The starting design is a nanobody (VHH) of 117 residues, modelled against a helix-turn-helix transcriptional regulator from Actinomycetes, of which the sequence shown may be a single domain. Plausible as they may be, the structures and binding effects described here are computed, and none has been measured.

Target sequence: MTDGRQPARPEIKPFCPYYGAAMSLLSKRWAGEILRALVVGPMRFGDFAATIPGITDRVLSQRLKDLEAAELVSREVQPSTPVRIDYRLTPGGEALGAVLLHLNGWALKWITVPGDRSHDRGS

Starting binder: QVQLQESGGGLVQAGGSLRLSCKASGILLKDYIVTWYRQAPGKERELVALIFIDGNTFTVDSVKGRFTISRDNVQNTVYLEMNNLKPEDTAVYYCNAFDIARDKHYWGQGTQVTVSS

Structure prediction before any mutation:
């Protein structure tokens, strides 16, 4: 017969500043969606609107600048005529993209969106 | 009503220097990706250098270290400083302003650079 004692709870530590910084970045509107879109490959500026309905050019421009400053996205010059500017994930951005793919998989299973019956859990 | 005007071309001896200017009216170049292209006779137009809105630059390998692109926002002008010129740099040089959000390009008329040996 086991006794009724439970193991002590582990000590709760404050989040480290790195986790807080990551969450702050991802909380900016469209940041996660831009990174998720780039997981499949490089994109031109105009390609994001087809993938992220509702994003404006101004917000897209600012988010891409934010993600470049965070070293998660880079601009690449394709020296064609006329020039083509591609956005792609850096190695750090690819690592975060893998996390976002797992988040996407979790959301498909556990998140209910209005009007979507594909996630009926009461079968 | 958008106009780009290149100037500063001409004839120069090999090893010499020129500075090309691209002055705009109807737009502010600080809001555009500005690119210098060149086209030699019988060849396709090719990218030489560009300056992003944030001021970062890109230069192709064939002119790296010899050509420098810069922008003066007060004069609404973009420059191409060309040093140690070679006969293979002989071309018509074109300025281009690219509105990346609208996928729209504005072109200048070009300026001739001729480098004699």

Residues are numbered sequentially along each chain, without an antibody numbering scheme. The binder's framework meets a target loop: Y37 lies against T81 and P82 and hydrogen bonds to the backbone of V83, R45 packs and hydrogen bonds with T81, and L47 touches P79 and V83. In CDR2, L50, F52 and F58 gather around V77 on a target strand, while D54 forms a salt bridge with the target's R75. CDR3 stretches from the target's P82 and V83 across I85 to the helical residues F45 and D57.

Each candidate is made from the best design so far, the incumbent, and compared with it.

## Candidate 1: position 34

The mutation is V to A at position 34, in CDR1, where the valine makes no lasting contact with the target. With alanine in place, the target is predicted to be engaged better than by the starting design, and this candidate becomes the incumbent.

A34 makes no lasting contact either, but the binder's L50 now reaches the target's V83. The smaller side chain may let its neighbours settle differently, an indirect effect that the contacts suggest without establishing.

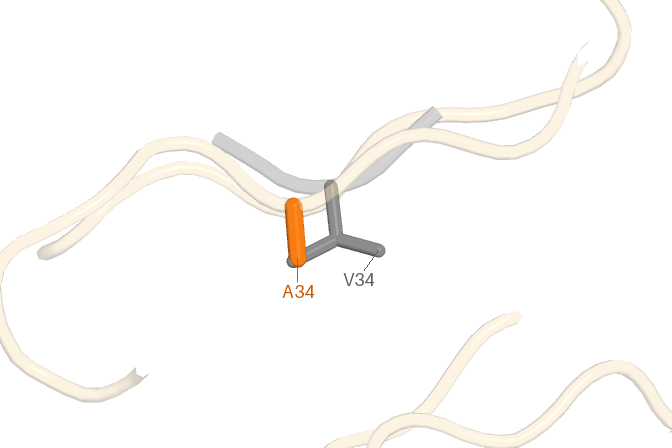
V to A at position 34, with no target residue near enough to draw, in the close-up colours of gray for the old side chain, orange for the new and blue for the target. In every panel, a dashed line is a polar contact in that particular model; a bond that most other predictions lack is treated as absent in the text.

## Candidate 2: position 101

In CDR3, A101 rests against the target's F45 and D57. Should the binder carry A to W at position 101, its predicted affinity falls sharply, so alanine stays.

The variant cannot be placed on the target with confidence. A plausible reading is that a spot suited to a methyl group has too little room for an indole.

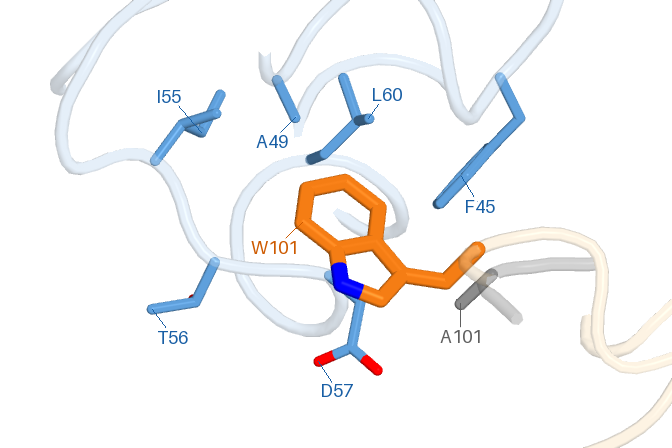
A to W at position 101, with target residues F45, A49, I55, T56, D57 and L60.

## Candidate 3: position 105

H105, also in CDR3, lies against P82 in the target loop. If H to Y at position 105 is introduced, binding is expected to weaken greatly, and the incumbent stands.

No reliable binding mode emerges. Aromatic rings often stack well on proline, but the longer tyrosine may not fit where histidine does.

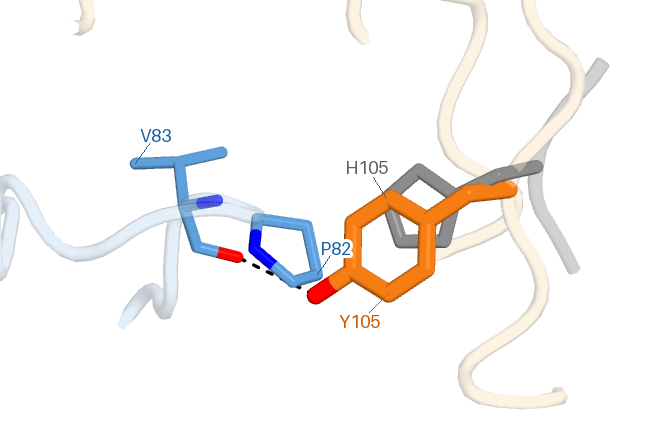
H to Y at position 105, with target residues P82 and V83.

## Candidate 4: position 52

The next mutation is F to Y at position 52, in CDR2, where phenylalanine covers the target's strand residues R75, V77 and I85. When introduced into this binder, it severely impairs modelled binding and is discarded.

The position of the binder becomes uncertain. Since tyrosine adds only a hydroxyl, the site may lack either the space or a hydrogen-bonding partner for that group.

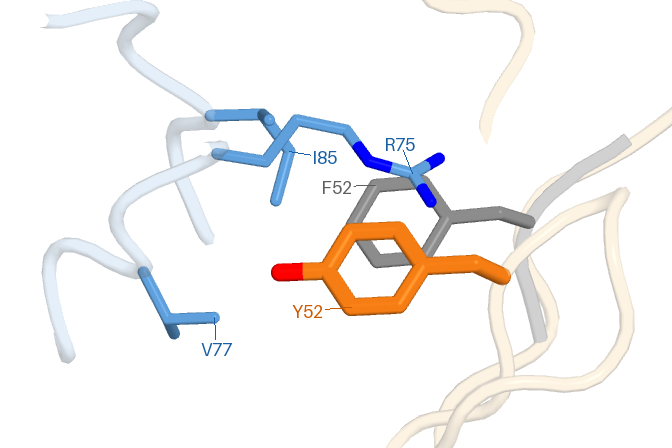
F to Y at position 52, with target residues R75, V77 and I85.

## Candidate 5: position 52

Consider F to L at position 52, which replaces the same ring over the target's R75, V77 and I85 with a branched aliphatic group. Predicted binding becomes far worse, and F52 remains.

Again there is no dependable model of the complex. Hydrophobicity alone appears insufficient, perhaps because leucine lacks the flat face needed to span these side chains.

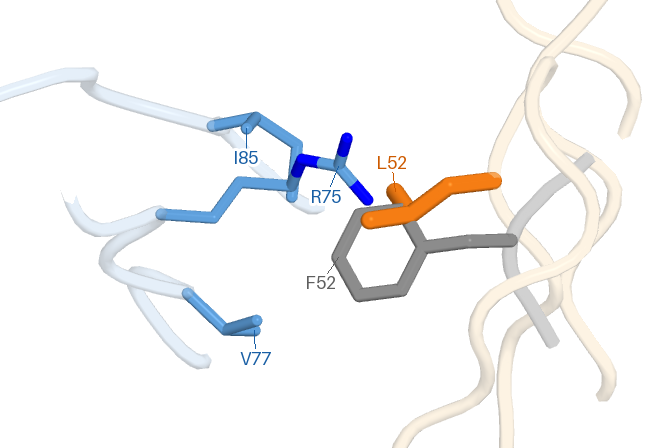
F to L at position 52, with target residues R75, V77 and I85.

## Candidate 6: position 101

This candidate makes A to L at position 101, beside the target's F45 and D57. The binder with leucine is predicted to underperform the incumbent, which is retained.

L101 touches the same residues as alanine, so its added bulk finds no new partner and brings more nonpolar surface near a charged aspartate. The loss is milder than with tryptophan, consistent with a penalty that grows with size.

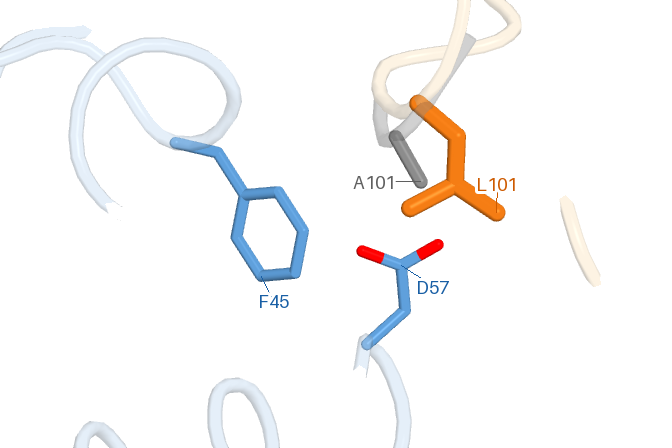
A to L at position 101, with target residues F45 and D57.

## Candidate 7: position 52

F to W at position 52 enlarges the ring that lies on the target's R75, V77 and I85. With tryptophan in place, modelled engagement is much poorer than the incumbent's, and the mutation is dropped.

W52 keeps all of these partners, so the contacts alone do not explain the loss. Taken with tyrosine and leucine, the result suggests a site closely matched to the size and shape of a phenyl ring.

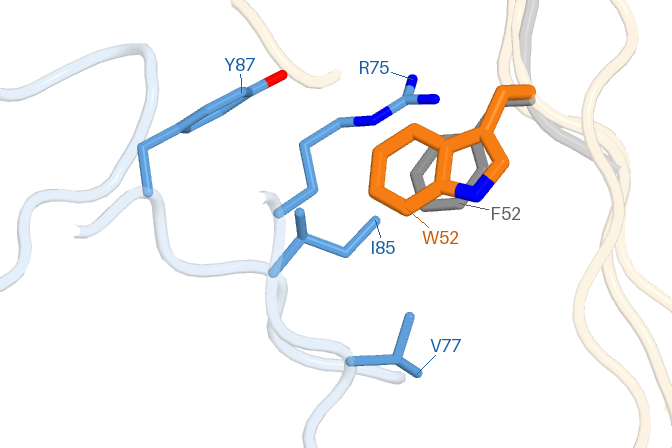
F to W at position 52, with target residues R75, V77, I85 and Y87.

## Candidate 8: position 50

In CDR2 of the incumbent, L50 touches the target's V77 and V83. Should the binder carry L to M at position 50, its affinity is expected to drop steeply, so leucine is kept.

The variant has no well-defined placement. Methionine is similar in volume but unbranched and more flexible, and may fill the space by the valines less snugly.

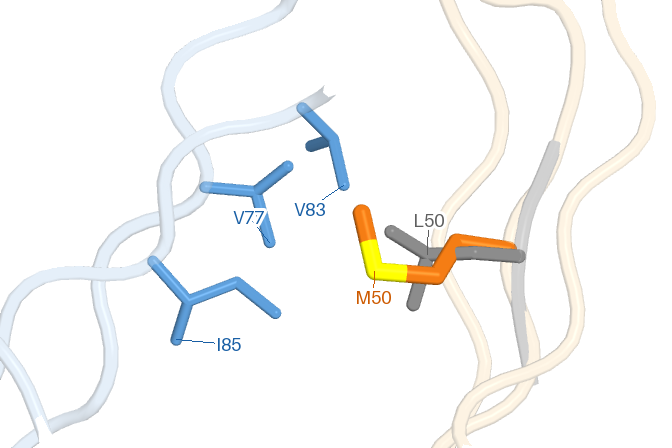
L to M at position 50, laid onto the earlier design's pose, with target residues V77, V83 and I85.

## Candidate 9: position 100

I100 in CDR3 is in nonpolar contact with the target's F45 and I85. If I to F at position 100 is introduced, computed binding weakens markedly, leaving the incumbent unchanged.

The complex can no longer be modelled with confidence. Although an aromatic ring might seem a natural partner for F45, it probably demands more room than this position offers.

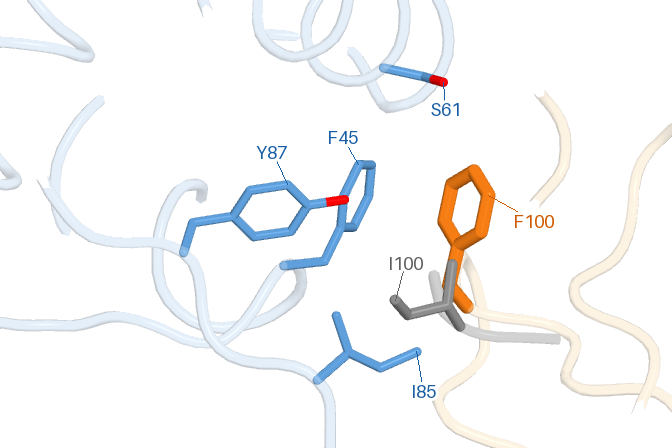
I to F at position 100, with target residues F45, S61, I85 and Y87.

## Candidate 10: position 50

L to F at position 50 puts a ring where leucine meets the target's V77 and V83. In this binder the mutation is predicted to impair binding heavily, and it is not carried forward.

No trustworthy arrangement is found. As both a flexible chain and a rigid ring fare badly, leucine's compact, branched shape seems to matter more than its hydrophobicity alone.

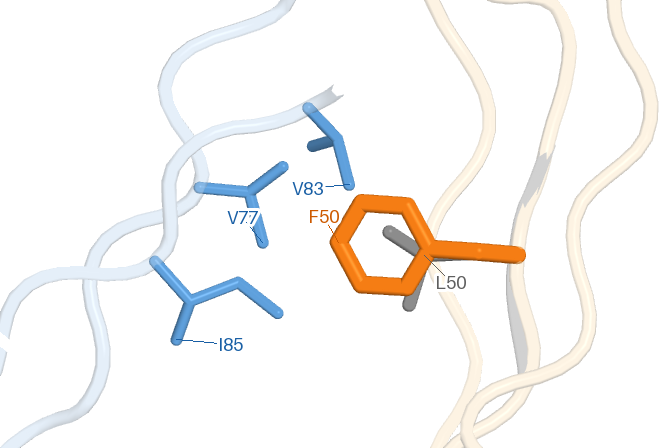
L to F at position 50, laid onto the earlier design's pose, with target residues V77, V83 and I85.

## Candidate 11: positions 53 and 56

Consider two CDR2 mutations together, I to Q at position 53 and N to E at position 56. I53 has no persistent target contact, and N56 only grazes the target's R75. The pair improves predicted binding, and both mutations pass into the new incumbent.

Q53 likewise stays clear of the target, while E56 forms a salt bridge with R75. E56 also sits near the like charge of the target's E68, a proximity that the binder's D54 now loses. The added charge pair is an attractive explanation, but neither mutation is tested alone, so the gain cannot be assigned to one.

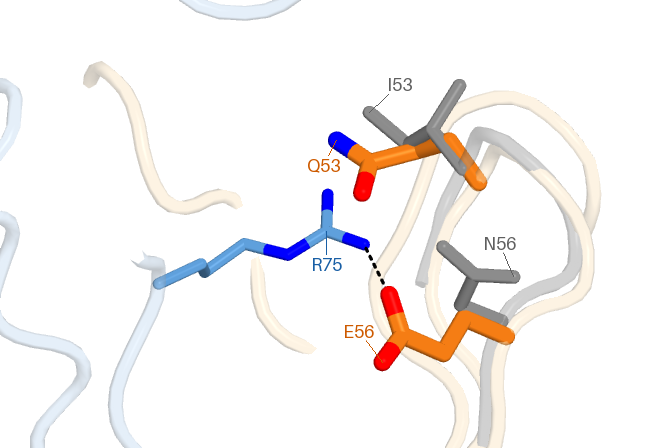
I to Q at position 53 and N to E at position 56, with target residue R75.

## Candidate 12: positions 50 and 52

Here L to W at position 50 accompanies F to Y at position 52. The original residues together cover the target's R75, V77, V83 and I85. The binder with both mutations is predicted to fall far short of the incumbent, and neither is adopted.

Its orientation on the target is unresolved, possibly through crowding. Tyrosine at position 52 was already very unfavourable alone, so the separate effect of W50 is unknown.

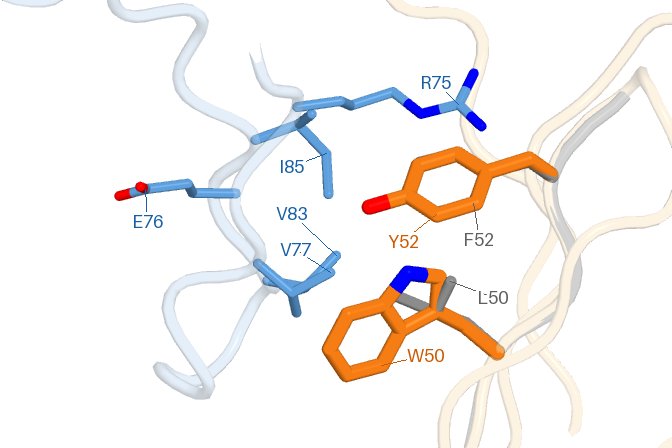
L to W at position 50 and F to Y at position 52, laid onto the earlier design's pose, with target residues R75, E76, V77, V83 and I85.

## Candidate 13: positions 58 and 98

This candidate combines F to L at position 58, in CDR2, with F to Y at position 98, in CDR3. F58 rests on the target's V77 and F98 on its V83. With both in place, the target is engaged far less well in the prediction, and the incumbent holds.

L58 still meets V77, but Y98 merely brushes V83 and I85. The binder's L47 and L50 both lose V83, while its I33 gains contact with I85. Looser packing around V83 is a likely cause, though the responsibility of each mutation cannot be separated.

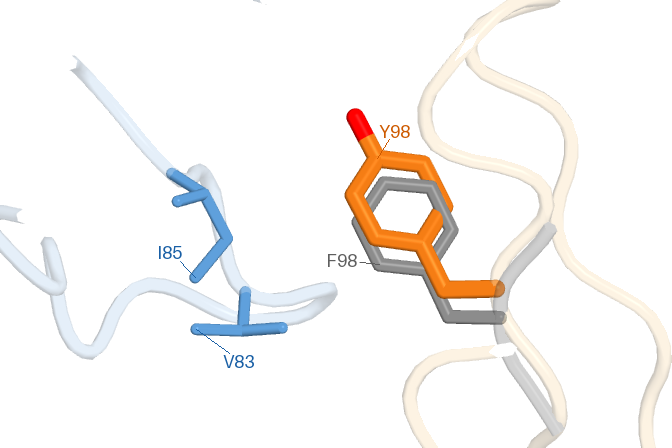
F to Y at position 98, with target residues V83 and I85.

## Candidate 14: position 58

F to V at position 58 shrinks a side chain that lies on the target's V77. Should the binder carry it, computed affinity falls, and F58 is therefore retained.

V58 still touches V77, but presumably covers less of it than the ring does. Keeping a partner need not mean keeping the same quality of packing.

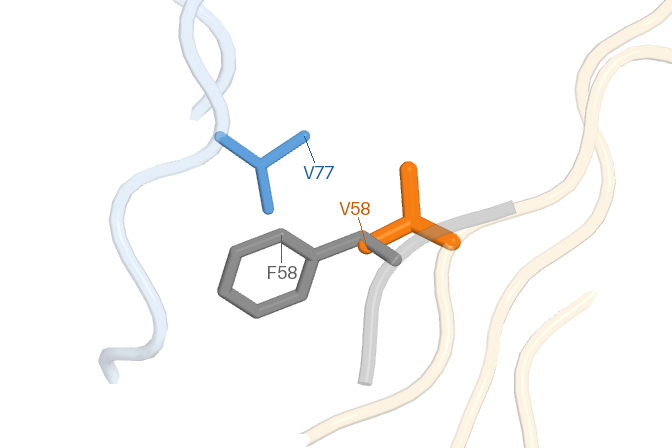
F to V at position 58, with target residue V77.

## Candidate 15: position 98

The binder's F98 is part of the nonpolar surface around the target's V83. If F to K at position 98 is introduced, binding is predicted to deteriorate greatly, and the mutation is set aside.

The model offers no firm placement for this variant. Lysine removes the ring and brings a charge to a hydrophobic patch, where shedding water is likely to be costly.

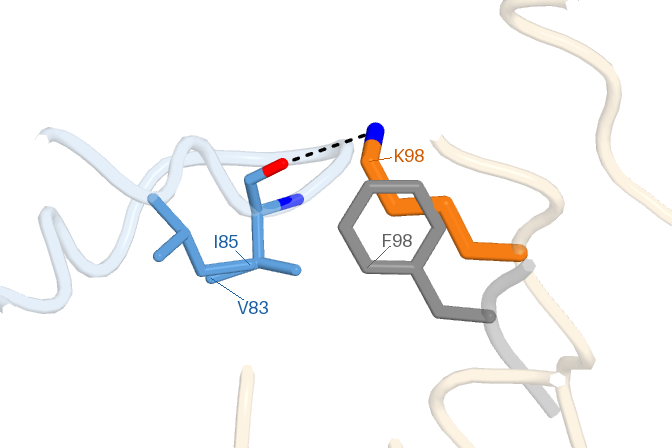
F to K at position 98, with target residues V83 and I85.

## Candidate 16: position 54

D to W at position 54 replaces a CDR2 aspartate that forms a salt bridge with the target's R75. When introduced, it impairs modelled binding, so D54 stays.

W54 lies along the target's K65 and R75, but the salt bridge at this position is gone. Packing against these basic side chains apparently does not repay the loss of a complementary charge.

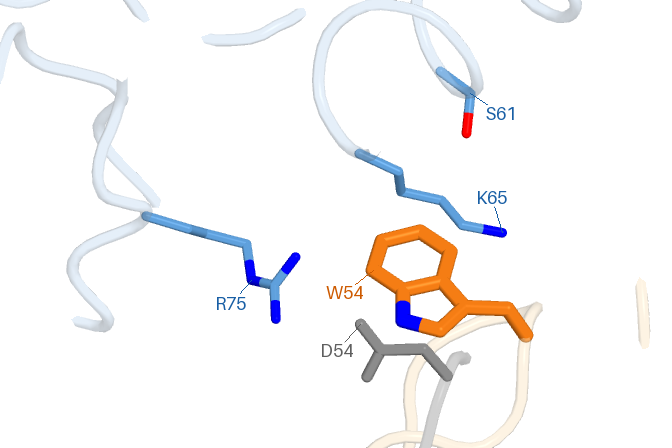
D to W at position 54, with target residues S61, K65 and R75.

## Candidate 17: position 100

Consider I to D at position 100, which exchanges the CDR3 isoleucine touching the target's F45 and I85 for a short acidic residue. Predicted binding improves greatly, and this candidate becomes the incumbent.

D100 keeps F45, gives up I85 and forms a backbone-to-backbone hydrogen bond with the target's G46. Because that bond does not involve the carboxylate, the side chain probably helps indirectly, perhaps by letting CDR3 settle closer to the helix. This would also fit the poor result with bulky phenylalanine.

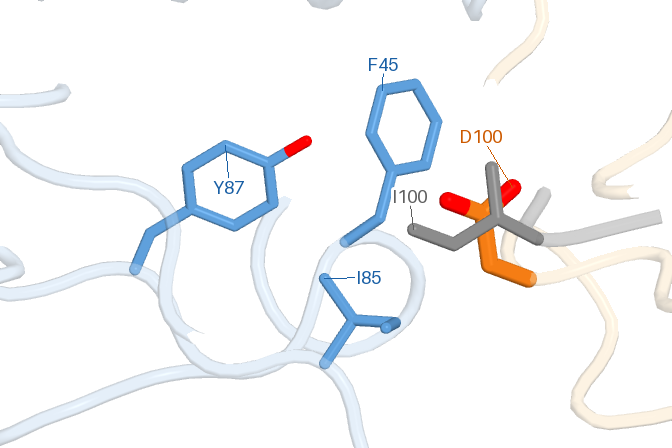
I to D at position 100, with target residues F45, I85 and Y87.

## Candidate 18: positions 52 and 58

F to Q at position 52 is paired with F to L at position 58. Both rings touch the target's V77, and F52 also covers R75 and I85. The binder with this pair is expected to underperform the incumbent by a wide margin, and both phenylalanines are kept.

No convincing complex is obtained. Losing both rings probably leaves the strands poorly covered, in line with earlier results at each position, although neither mutation is isolated here.

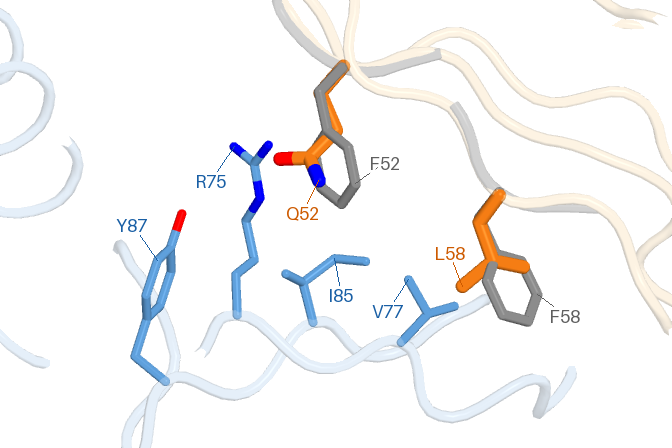
F to Q at position 52 and F to L at position 58, laid onto the earlier design's pose, with target residues R75, V77, I85 and Y87.

## The final design and the target's preferences

The best design overall is candidate 17, which carries V to A at position 34, I to Q at position 53, N to E at position 56 and I to D at position 100. Its interface is modelled with confidence, and its predicted binding is far better than that of the starting design.

Final binder: QVQLQESGGGLVQAGGSLRLSCKASGILLKDYIATWYRQAPGKERELVALIFQDGETFTVDSVKGRFTISRDNVQNTVYLEMNNLKPEDTAVYYCNAFDDARDKHYWGQGTQVTVSS

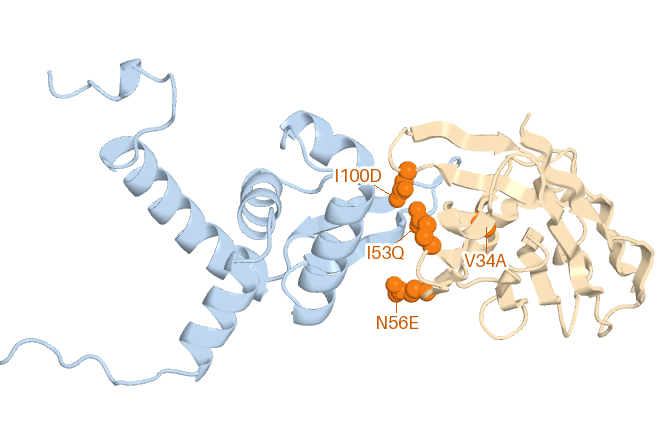
The whole final complex, with the target in pale blue, the binder in pale orange and the side chains that differ from the start as orange spheres.

The predictions favor a closely fitted nonpolar surface over the target's V77, V83 and I85, supplied by the binder's L50, F52, F58 and F98. Beside it, H105 meets P82, and the framework residues Y37, R45 and L47, never varied here, hold the target loop from P79 to V83.

Around this core, they favor complementary charges. The binder's D54 and E56 pair with the target's R75, and D54 also touches K65. The final model further shows salt bridges from the binder's R102 to the target's D57 and from D103 to the target's R44, though neither is tested by mutation. Near the target's F45 and G46, small side chains are preferred, with aspartate at binder position 100 and alanine at 101. Alanine at position 34 also appears to help from outside the interface.

The changes to avoid, on these predictions, are added bulk at positions 100 and 101, tyrosine at 105, a positive charge at 98, loss of the acid at 54, and reshaping of the nonpolar core, where even conservative replacements of L50 and F52 are strongly disfavored.